The surface covered by the binder comprised a helix, neighboring strands and the loops around them, where aromatic and aliphatic side chains lay among several basic ones. It belonged to a DUF192 domain-containing protein from Coriobacteriaceae, of which the sequence used may represent a single domain. All structures were computed models, and all binding outcomes were predictions drawn from them rather than measurements.

Target sequence: MSFKYDIPCVATTRSGAEVPLSLRAAKTFRDKAIGYMGARSIAKFCGTVYSRGRSFHTLFMRIPVDVCWIGRFDPSNQSWPVVSLDASVAPWRILFAPRGAVGGIEVAPGTFTESDRPLLIRRLD

Starting design, a minibinder of 91 residues: DELEEYLENLEEEDEDDKYEVSIDELDYAEELAKRFIKIDPKQGKLALKFIKKIKKKVKKNKNKNYKKYKKHITDVIKFLEKELIKYEKNQ

Co-folded model of the target and the binder:
């Protein structure tokens, strides 16, 4: 399964490291409903942004996923603040947004660590 | 862009059946999961357990708002239908 990851981004972590990302936006109801269900892999440094959503799930996933909980997009910085990270979330879990999160970004597992979590994800386009 | 995202969120919250997951939907999901076991036994059994857990919660406590379970069950149904159709096309 191949998605079009057409949103170049960079995450800045707690240590100041910059991690390049290629994201796709979940635009349609089907994109939001299906997500990565059934996926056997997610391309390295790739993921999907859900601008709005207070609950995600990993039902039918065959692999874990990193979940970055994000706040509202800040157009002055062209970025999402990252509220928290759930690293390597196992399949068949239901997740609820922490306080301050309005959406989330699912990325390939192992993209981030909790000890050096992302703080900000900036669009480069 | 923010307006488009706001409208998309309204559409999600305007999803059908705002009140509860119907037993008919859960029975349908259960049927799909049983058929899916023949294609992917591990995922099908997990889906069946999930659906049965939701059925128990719906029957046990009708006074709670199960709107979030409706969305999860809808996702499960859409995925199972997609996979069963795909399997049938590859027969």
């Amino acid at each position: 399964m191949s998605f079009k990851y057409d949103i170049p981004c960079v995450a800045t972590t707690r240590s100041g490291a910059e991690v390049p990302l290629s994201l796709r936006a979940a635009k349609t109801f089907r994109d939001k409903a299906i997500g990565y269900m059934g996926a056997r892999s997610i391309a390295k440094f790739c993921g999907t942004v859900y601008s709005r959503g207070r609950s995600f799930h990993t039902l039918f996933m065959r692999i874990p996923v990193d979940v970055c909980w994000i706040g509202r997009f800040d157009p002055s910085n062209q970025s999402w603040p990252v509220v928290s990270l759930d690293a390597s979330v196992a399949p068949w879990r239901i997740l609820f947004a922490p306080r301050g999160a309005v959406g989330g970004i699912e990325v390939a597992p192992g993209t981030f660590t909790e000890s050096d979590r992302p703080l900000l994800i900036r669009r480069l386009d | 862009d923010e307006l488009e995202e706001y409208l998309e969120n309204l559409e999600e919250e305007d999803e059908d059946d705002k009140y509860e997951v119907s037993i008919d939907e859960l029975d349908y999901a259960e049927e799909l999961a049983k058929r899916f076991i023949k294609i992917d036994p591990k995922q099908g059994k997990l889906a069946l357990k999930f659906i049965k857990k939701i059925k128990k919660k719906v029957k046990k406590n009708k006074n709670k708002n199960y709107k979030k379970y409706k969305k999860h069950i809808t996702d499960v149904i859409k995925f199972l239908e997609k996979e069963l159709i795909k399997y049938e096309k590859n027969q």

The starting design engaged the target mainly through its fourth and fifth helices. Every substitution was made in the binder, and each variant was built from, and compared with, the best design so far.

In trial 1, once E12L/E15R/L80V was introduced, the binder was predicted to bind far more loosely. No reliable complex emerged. Binder E12, in a loop, and E15, in helix 2, had made no steady contact, whereas L80 in helix 5 had rested against target F60. The shorter valine may have weakened that packing, but its effect was not isolated.

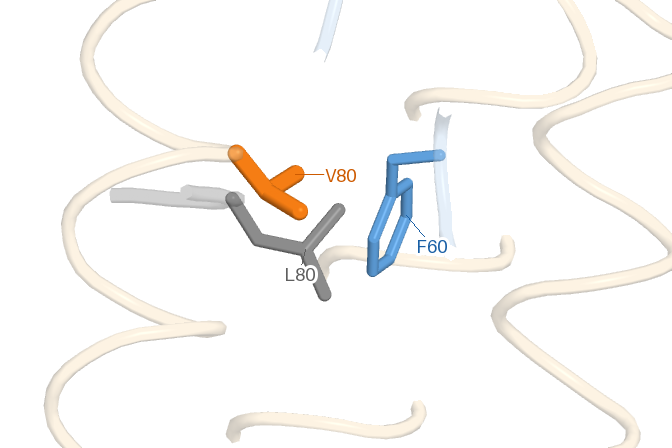
L80V beside target F60, with the old side chain in gray, the new one in orange and target residues in blue. These views use one predicted model apiece and draw its polar contacts as dashes; some don't hold up in repeat predictions, and the text doesn't count them.

Trial 2 modeled A47F, which appeared to impair binding severely. Binder A47, in helix 4, had lain against target F60, and the variant could not be placed with confidence. A phenyl ring probably needed more room than this close approach allowed.

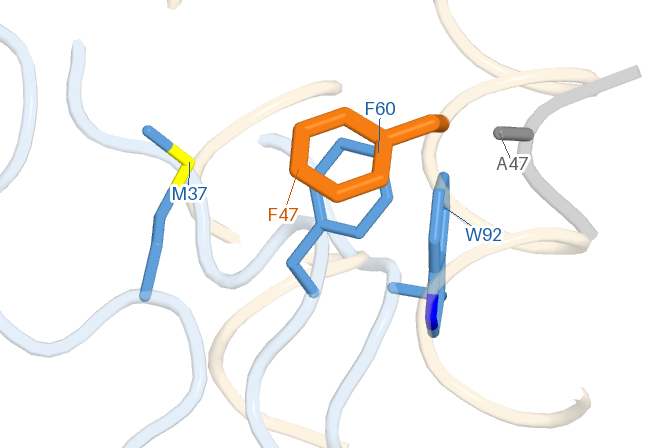
A47F laid onto the earlier design's pose, with target M37, F60 and W92.

In trial 3, the D40T variant's predicted grip was much looser than before. Binder D40, in a loop, had formed a salt bridge with target R62. Neutral threonine cannot supply that charge pairing, which may explain why no dependable pose was found.

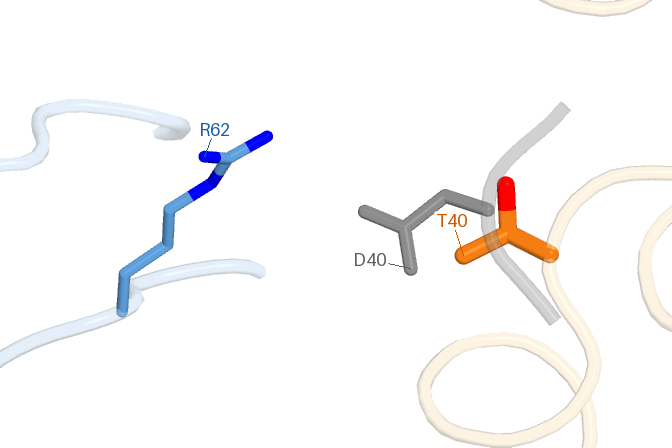
D40T with target R62.

As for E8K/D75Y in trial 4, the binder was predicted to bind far worse. Its loop residue E8 had no steady partner, while D75 in helix 5 had touched target A33 and hydrogen-bonded to H57. Tyrosine may have been too bulky there, or the added lysine may have suited a basic surface poorly; without a trustworthy pose, the two could not be distinguished.

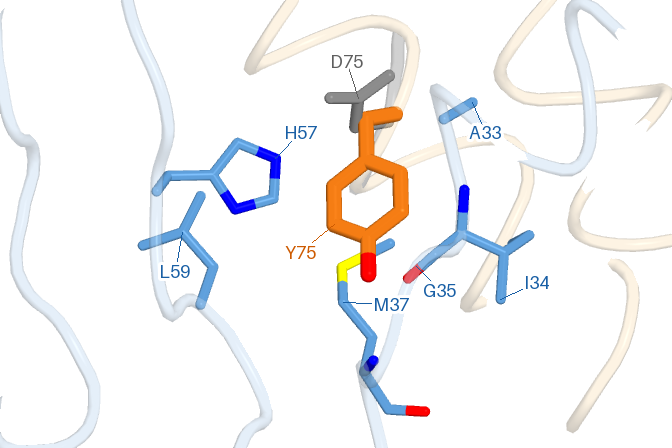
D75Y laid onto the earlier design's pose, with target residues including A33 and H57.

For the binder carrying D40E in trial 5, the computed association was disfavored relative to the best design so far. Glutamate kept the charge that had paired with target R62, yet the placement became uncertain. Charge alone therefore seemed insufficient, and the shorter reach of aspartate may also have mattered.

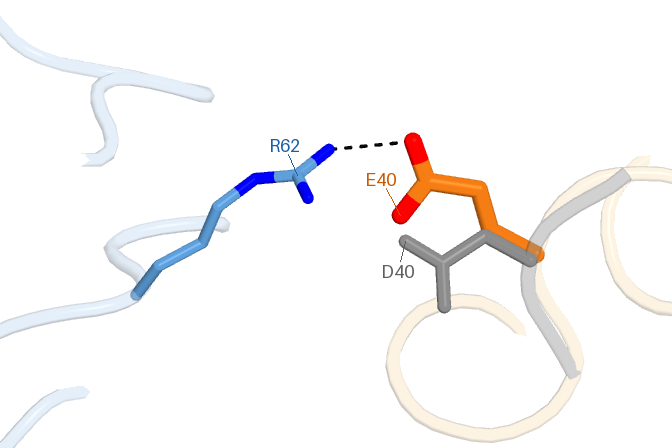
D40E with target R62.

With E13V/Q43Y in trial 6, the binder was expected to bind much less readily. Binder E13 in helix 2 had formed a salt bridge with target R54. Q43 in helix 4 had lain against target F60 and hydrogen-bonded to W92 and the backbone of M61. Removing a carboxylate and exchanging an amide for a large ring could each have disrupted these polar contacts, and no convincing complex remained.

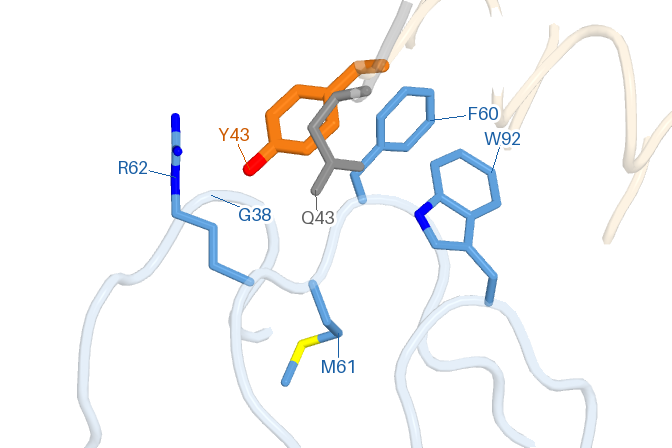
Q43Y with target G38, F60, M61, R62 and W92.

Once L46Y/L80F/K82R was introduced in trial 7, predicted binding became far looser, with no settled pose. Binder L46 in helix 4 had packed against target W92, and L80 against F60, so larger rings may have crowded either site. Arginine also preserved the positive charge that K82, in helix 5, had held close to target R30.

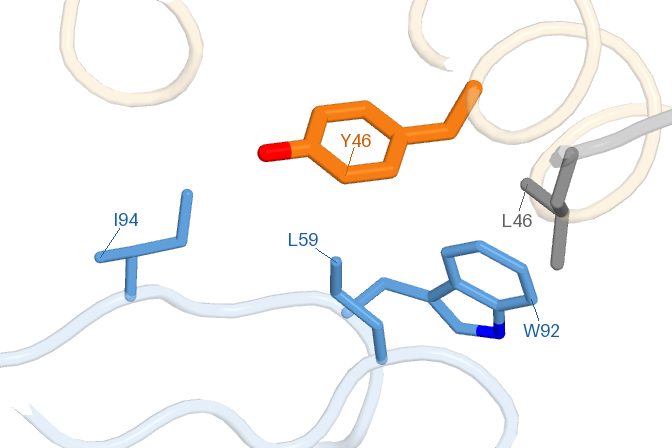
L46Y with target L59, W92 and I94.

Trial 8 modeled H72F, which appeared to enhance binding greatly. In helix 5, the binder's histidine had packed against target H57 and I94. Phenylalanine retained these contacts and extended to S55 and F96, while binder F36 gained contact with target F60. A nonpolar ring probably suited this partly hydrophobic strand surface better than the polar imidazole. H72F was carried forward.

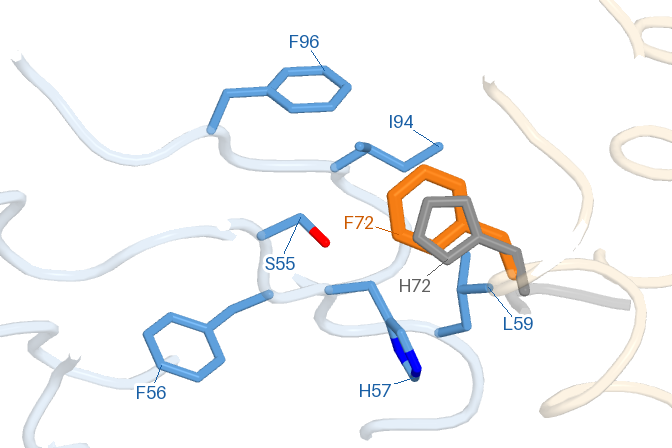
H72F with target S55, F56, H57, L59, I94 and F96.

In trial 9, the F79W variant's computed grip was far looser than before. Binder F79 in helix 5 had fitted against target M37, G38 and F60, and the variant lacked a credible pose. Because tryptophan is also aromatic, the size or shape of its double ring was the likelier difficulty.

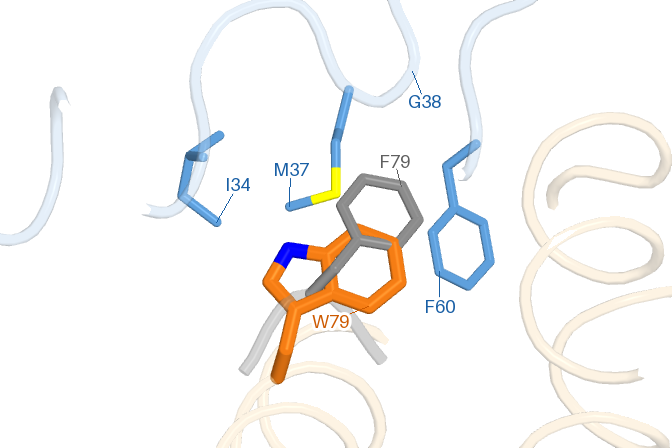
F79W laid onto the earlier design's pose, with target I34, M37, G38 and F60.

As for D40A/Y69F/K78M in trial 10, the binder was predicted to bind much worse and could not be positioned reliably. In its helix 5, Y69 had no steady contact and K78 had leaned on target F29. Alanine removed the carboxylate that had paired with target R62, a plausible cause given D40T, although the other substitutions may have contributed.

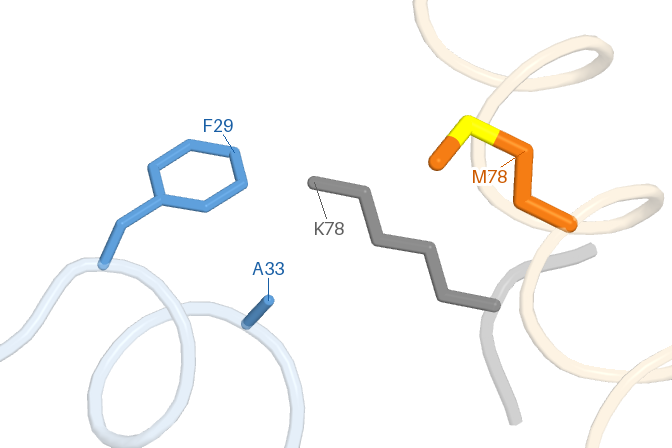
K78M laid onto the earlier design's pose, with target F29 and A33.

For the binder carrying D40H/A47V/F79M in trial 11, the modeled association was strongly disfavored. The substitutions removed the acidic partner of target R62, enlarged the alanine lying against target F60 and W92, and replaced the ring resting on target M37, G38 and F60 with a flexible chain. Any of these could have accounted for the absence of a well-defined complex.

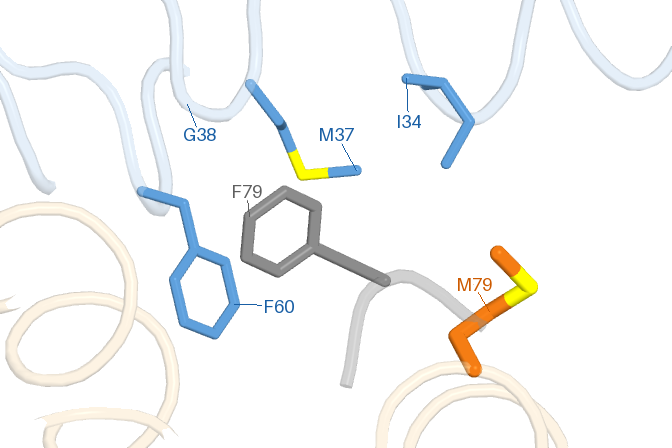
F79M laid onto the earlier design's pose, with target I34, M37, G38 and F60.

With F72K in trial 12, the binder was expected to bind far less readily. Its phenylalanine had covered target S55, H57, I94 and F96, and no secure pose survived the exchange. Lysine offers no flat face, and burying its charge would probably be costly, consistent with a preference for a nonpolar ring.

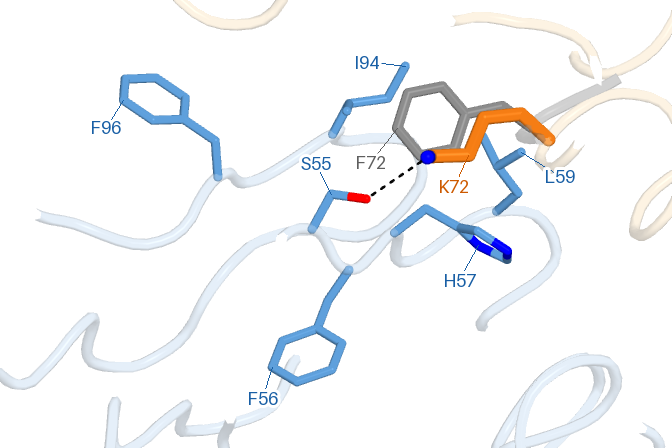
F72K with target residues including S55, H57, I94 and F96.

Once E4Y/D16L/D75I was introduced in trial 13, the binder was predicted to bind more tightly. In helix 1, where E4 had made no steady contact, Y4 packed against target R30 and I34. I75 exchanged the aspartate's contacts with target A33 and H57, including the hydrogen bond, for packing on M37. Position 16, in helix 2, remained without a steady partner.

The pose also shifted. Binder K71 gained a hydrogen bond to target S55, F72 reached L59 and V76 reached W92, while binder F36 and A47 left target F60 and F79 left G38. Added nonpolar contact around the target helix may have outweighed these losses, though no single substitution could be credited. All three were carried forward.

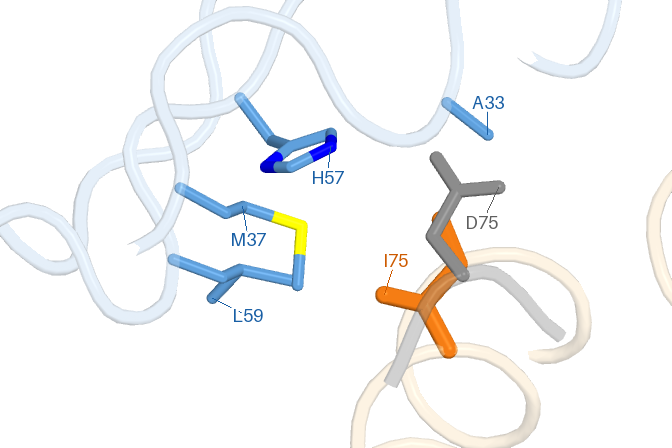
D75I with target A33, M37, H57 and L59.

Trial 14 modeled Y4F/F50I/V76K, which appeared to impair binding severely and left the pose unresolved. Binder Y4, beside target R30 and I34, lost its hydroxyl, and F50 in helix 4 lost the ring that had met target L59, W92 and I94. V76 in helix 5 had faced target L59, F60 and W92, so a charge there was a likely, though unproven, liability.

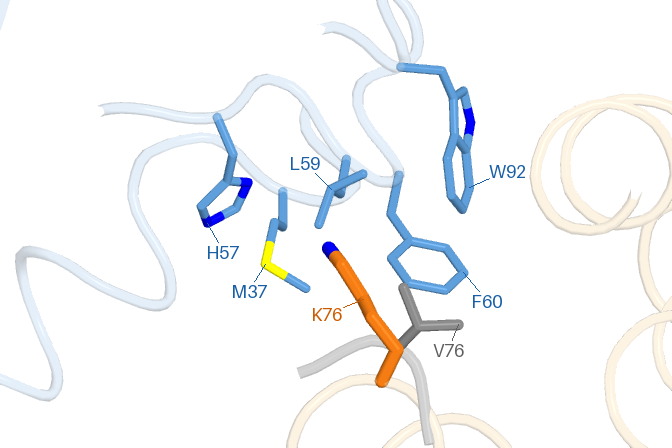
V76K laid onto the earlier design's pose, with target residues including L59, F60 and W92.

In trial 15, the Q43R/F72H variant's predicted grip was much looser than before. Binder R43 lost the glutamine's packing and hydrogen bonds and brought a positive charge near target R62, whose salt bridge with binder D40 disappeared. H72 hydrogen-bonded to target S55 and kept H57 and I94, but no longer touched L59. Binder I75 and V76 also lost target M37 and W92, respectively. Charge repulsion and the return of the polar ring may both have contributed.

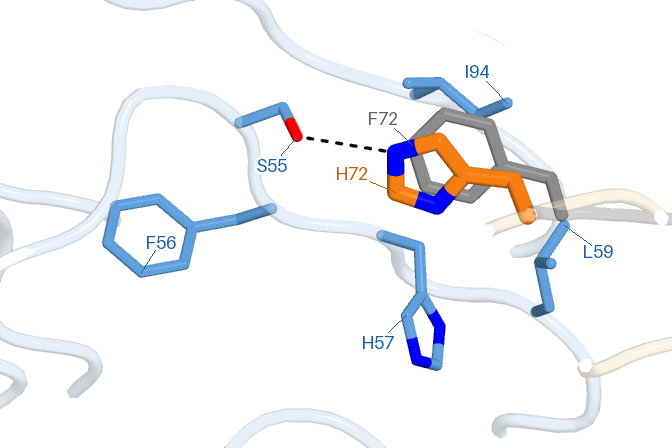
F72H with target S55, F56, H57, L59 and I94.

As for E8Y/L80W in trial 16, the binder was predicted to bind far worse. Its E8 had only grazed target T28 and R30, whereas Y8 packed against F29, and W80 kept the leucine's contact with target F60. The pose shifted, however, and binder I75 lost target M37. The bulkier rings may have displaced the binder, but the contacts did not explain so large a decline.

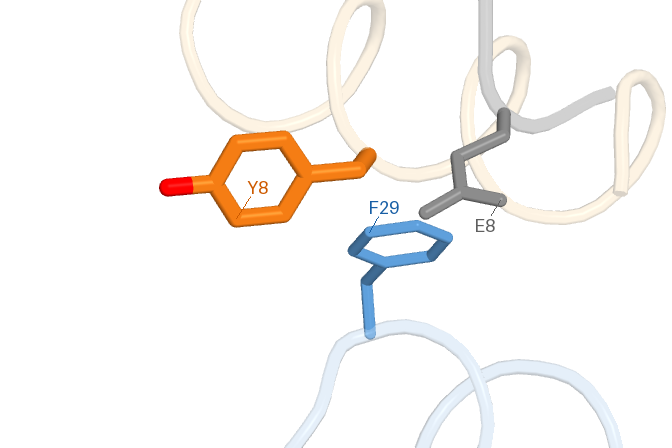
E8Y with target F29, the old binder laid onto the new pose.

For the binder carrying L7F/V76F in trial 17, the computed association was favored over the best design so far. In helix 1, L7 had merely brushed target F29; F7 packed against R30, I34 and M37 and hydrogen-bonded to R30 through the backbone. F76 retained the valine's contacts with target F60 and W92 but not L59.

Elsewhere, binder L3 gained target I34 and M37, and L16 gained F29. Binder Q43 lost its contacts with target F60 and M61, and F72 lost L59. Broader coverage of the target helix probably compensated, although the two phenylalanines were not tested separately. Both were carried forward.

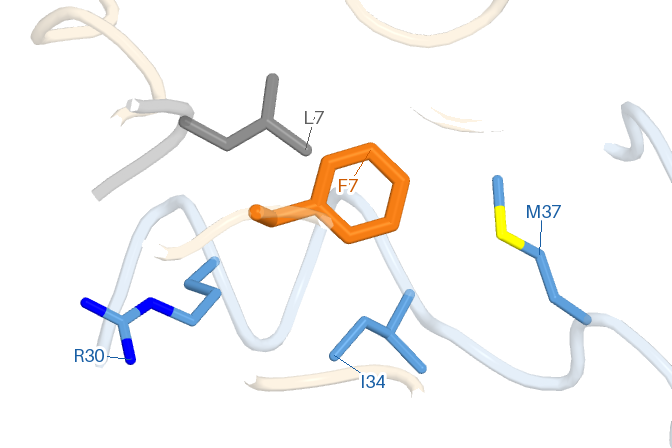
L7F with target R30, I34 and M37, the old binder laid onto the new pose.

With E12S/D14E/L46N in trial 18, the binder was expected to bind about as before. Its S12, like the glutamate, only skimmed target F29, and position 14 in helix 2 still had no steady contact. N46 lay against target W92 as leucine had, although binder Q43 lost its hydrogen bond to that residue. These positions seemed to tolerate the changes, which were not retained.

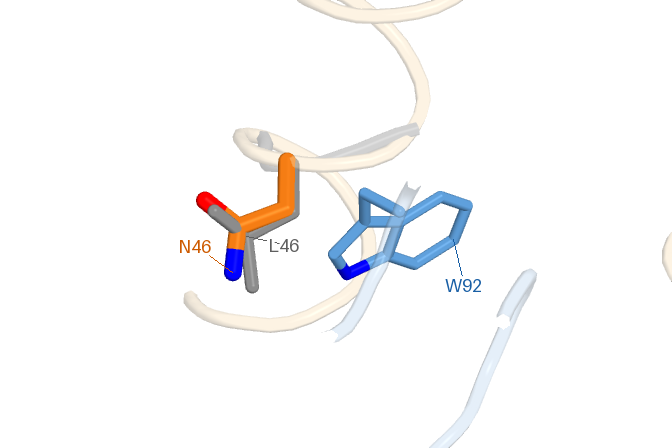
L46N with target W92.

Once Q43M was introduced in trial 19, the binder was predicted to bind far more loosely. Methionine packed against target F60 and W92 in place of the glutamine's hydrogen bond to W92. A neutral polar side chain may suit this site better, but that bond had disappeared in trial 18 without evident cost, so its loss did not fully explain the result.

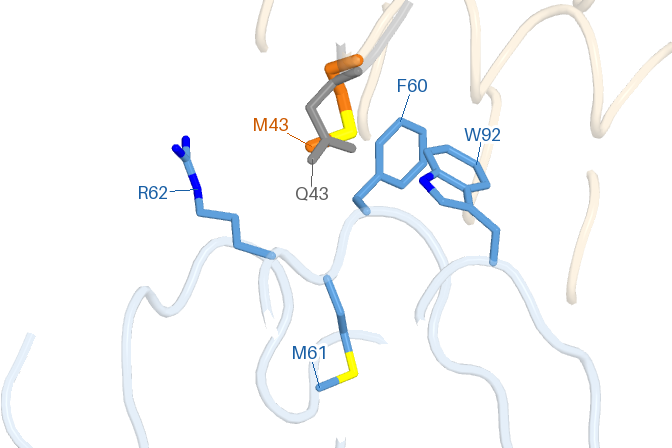
Q43M with target F60, M61, R62 and W92.

The best design overall was that of trial 17, carrying E4Y/L7F/D16L/H72F/D75I/V76F. It was predicted to bind far better than the starting design, and its interface was modeled with confidence.

Final design: DELYEYFENLEEEDELDKYEVSIDELDYAEELAKRFIKIDPKQGKLALKFIKKIKKKVKKNKNKNYKKYKKFITIFIKFLEKELIKYEKNQ

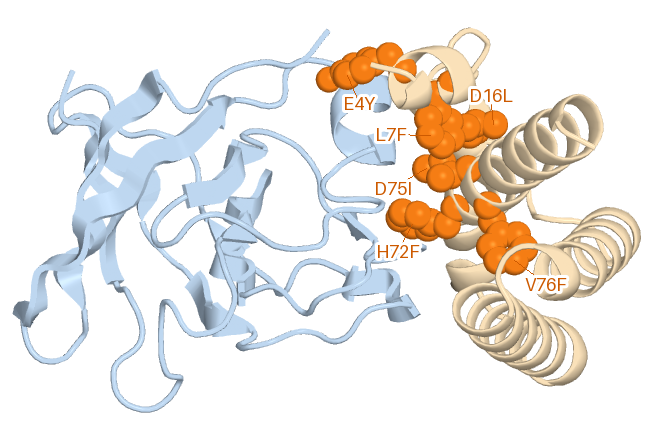
The final complex, with the target in pale blue, the binder in pale orange and side chains differing from the start as orange spheres.

Taken together, the predictions favored a closely fitted nonpolar core. The clearest preference was for phenylalanine over histidine or lysine at binder position 72, which finally lay against target S55, F56, H57 and I94. Around target L59, F60 and W92, the favored design placed F50, F76, F79 and L80, with a small alanine at 47. It covered the target helix with L3, Y4 and F7 against I34 and its neighbors, and with L16 and I75 against F29; Y4 also hydrogen-bonded to target D31. The support for the new residues other than F72 came only from combined substitutions.

Among polar positions, the predictions favored aspartate at binder position 40, opposite target R62, and glutamine at 43, beside target W92. They disfavored every replacement tried at either, larger rings at 47 and 79, and lysine at 72. Variants with lysine at 76 or any change at 80 were also disfavored, though always alongside other substitutions. Added bulk was thus not a general remedy, and the models favored it only where the target appeared to leave room.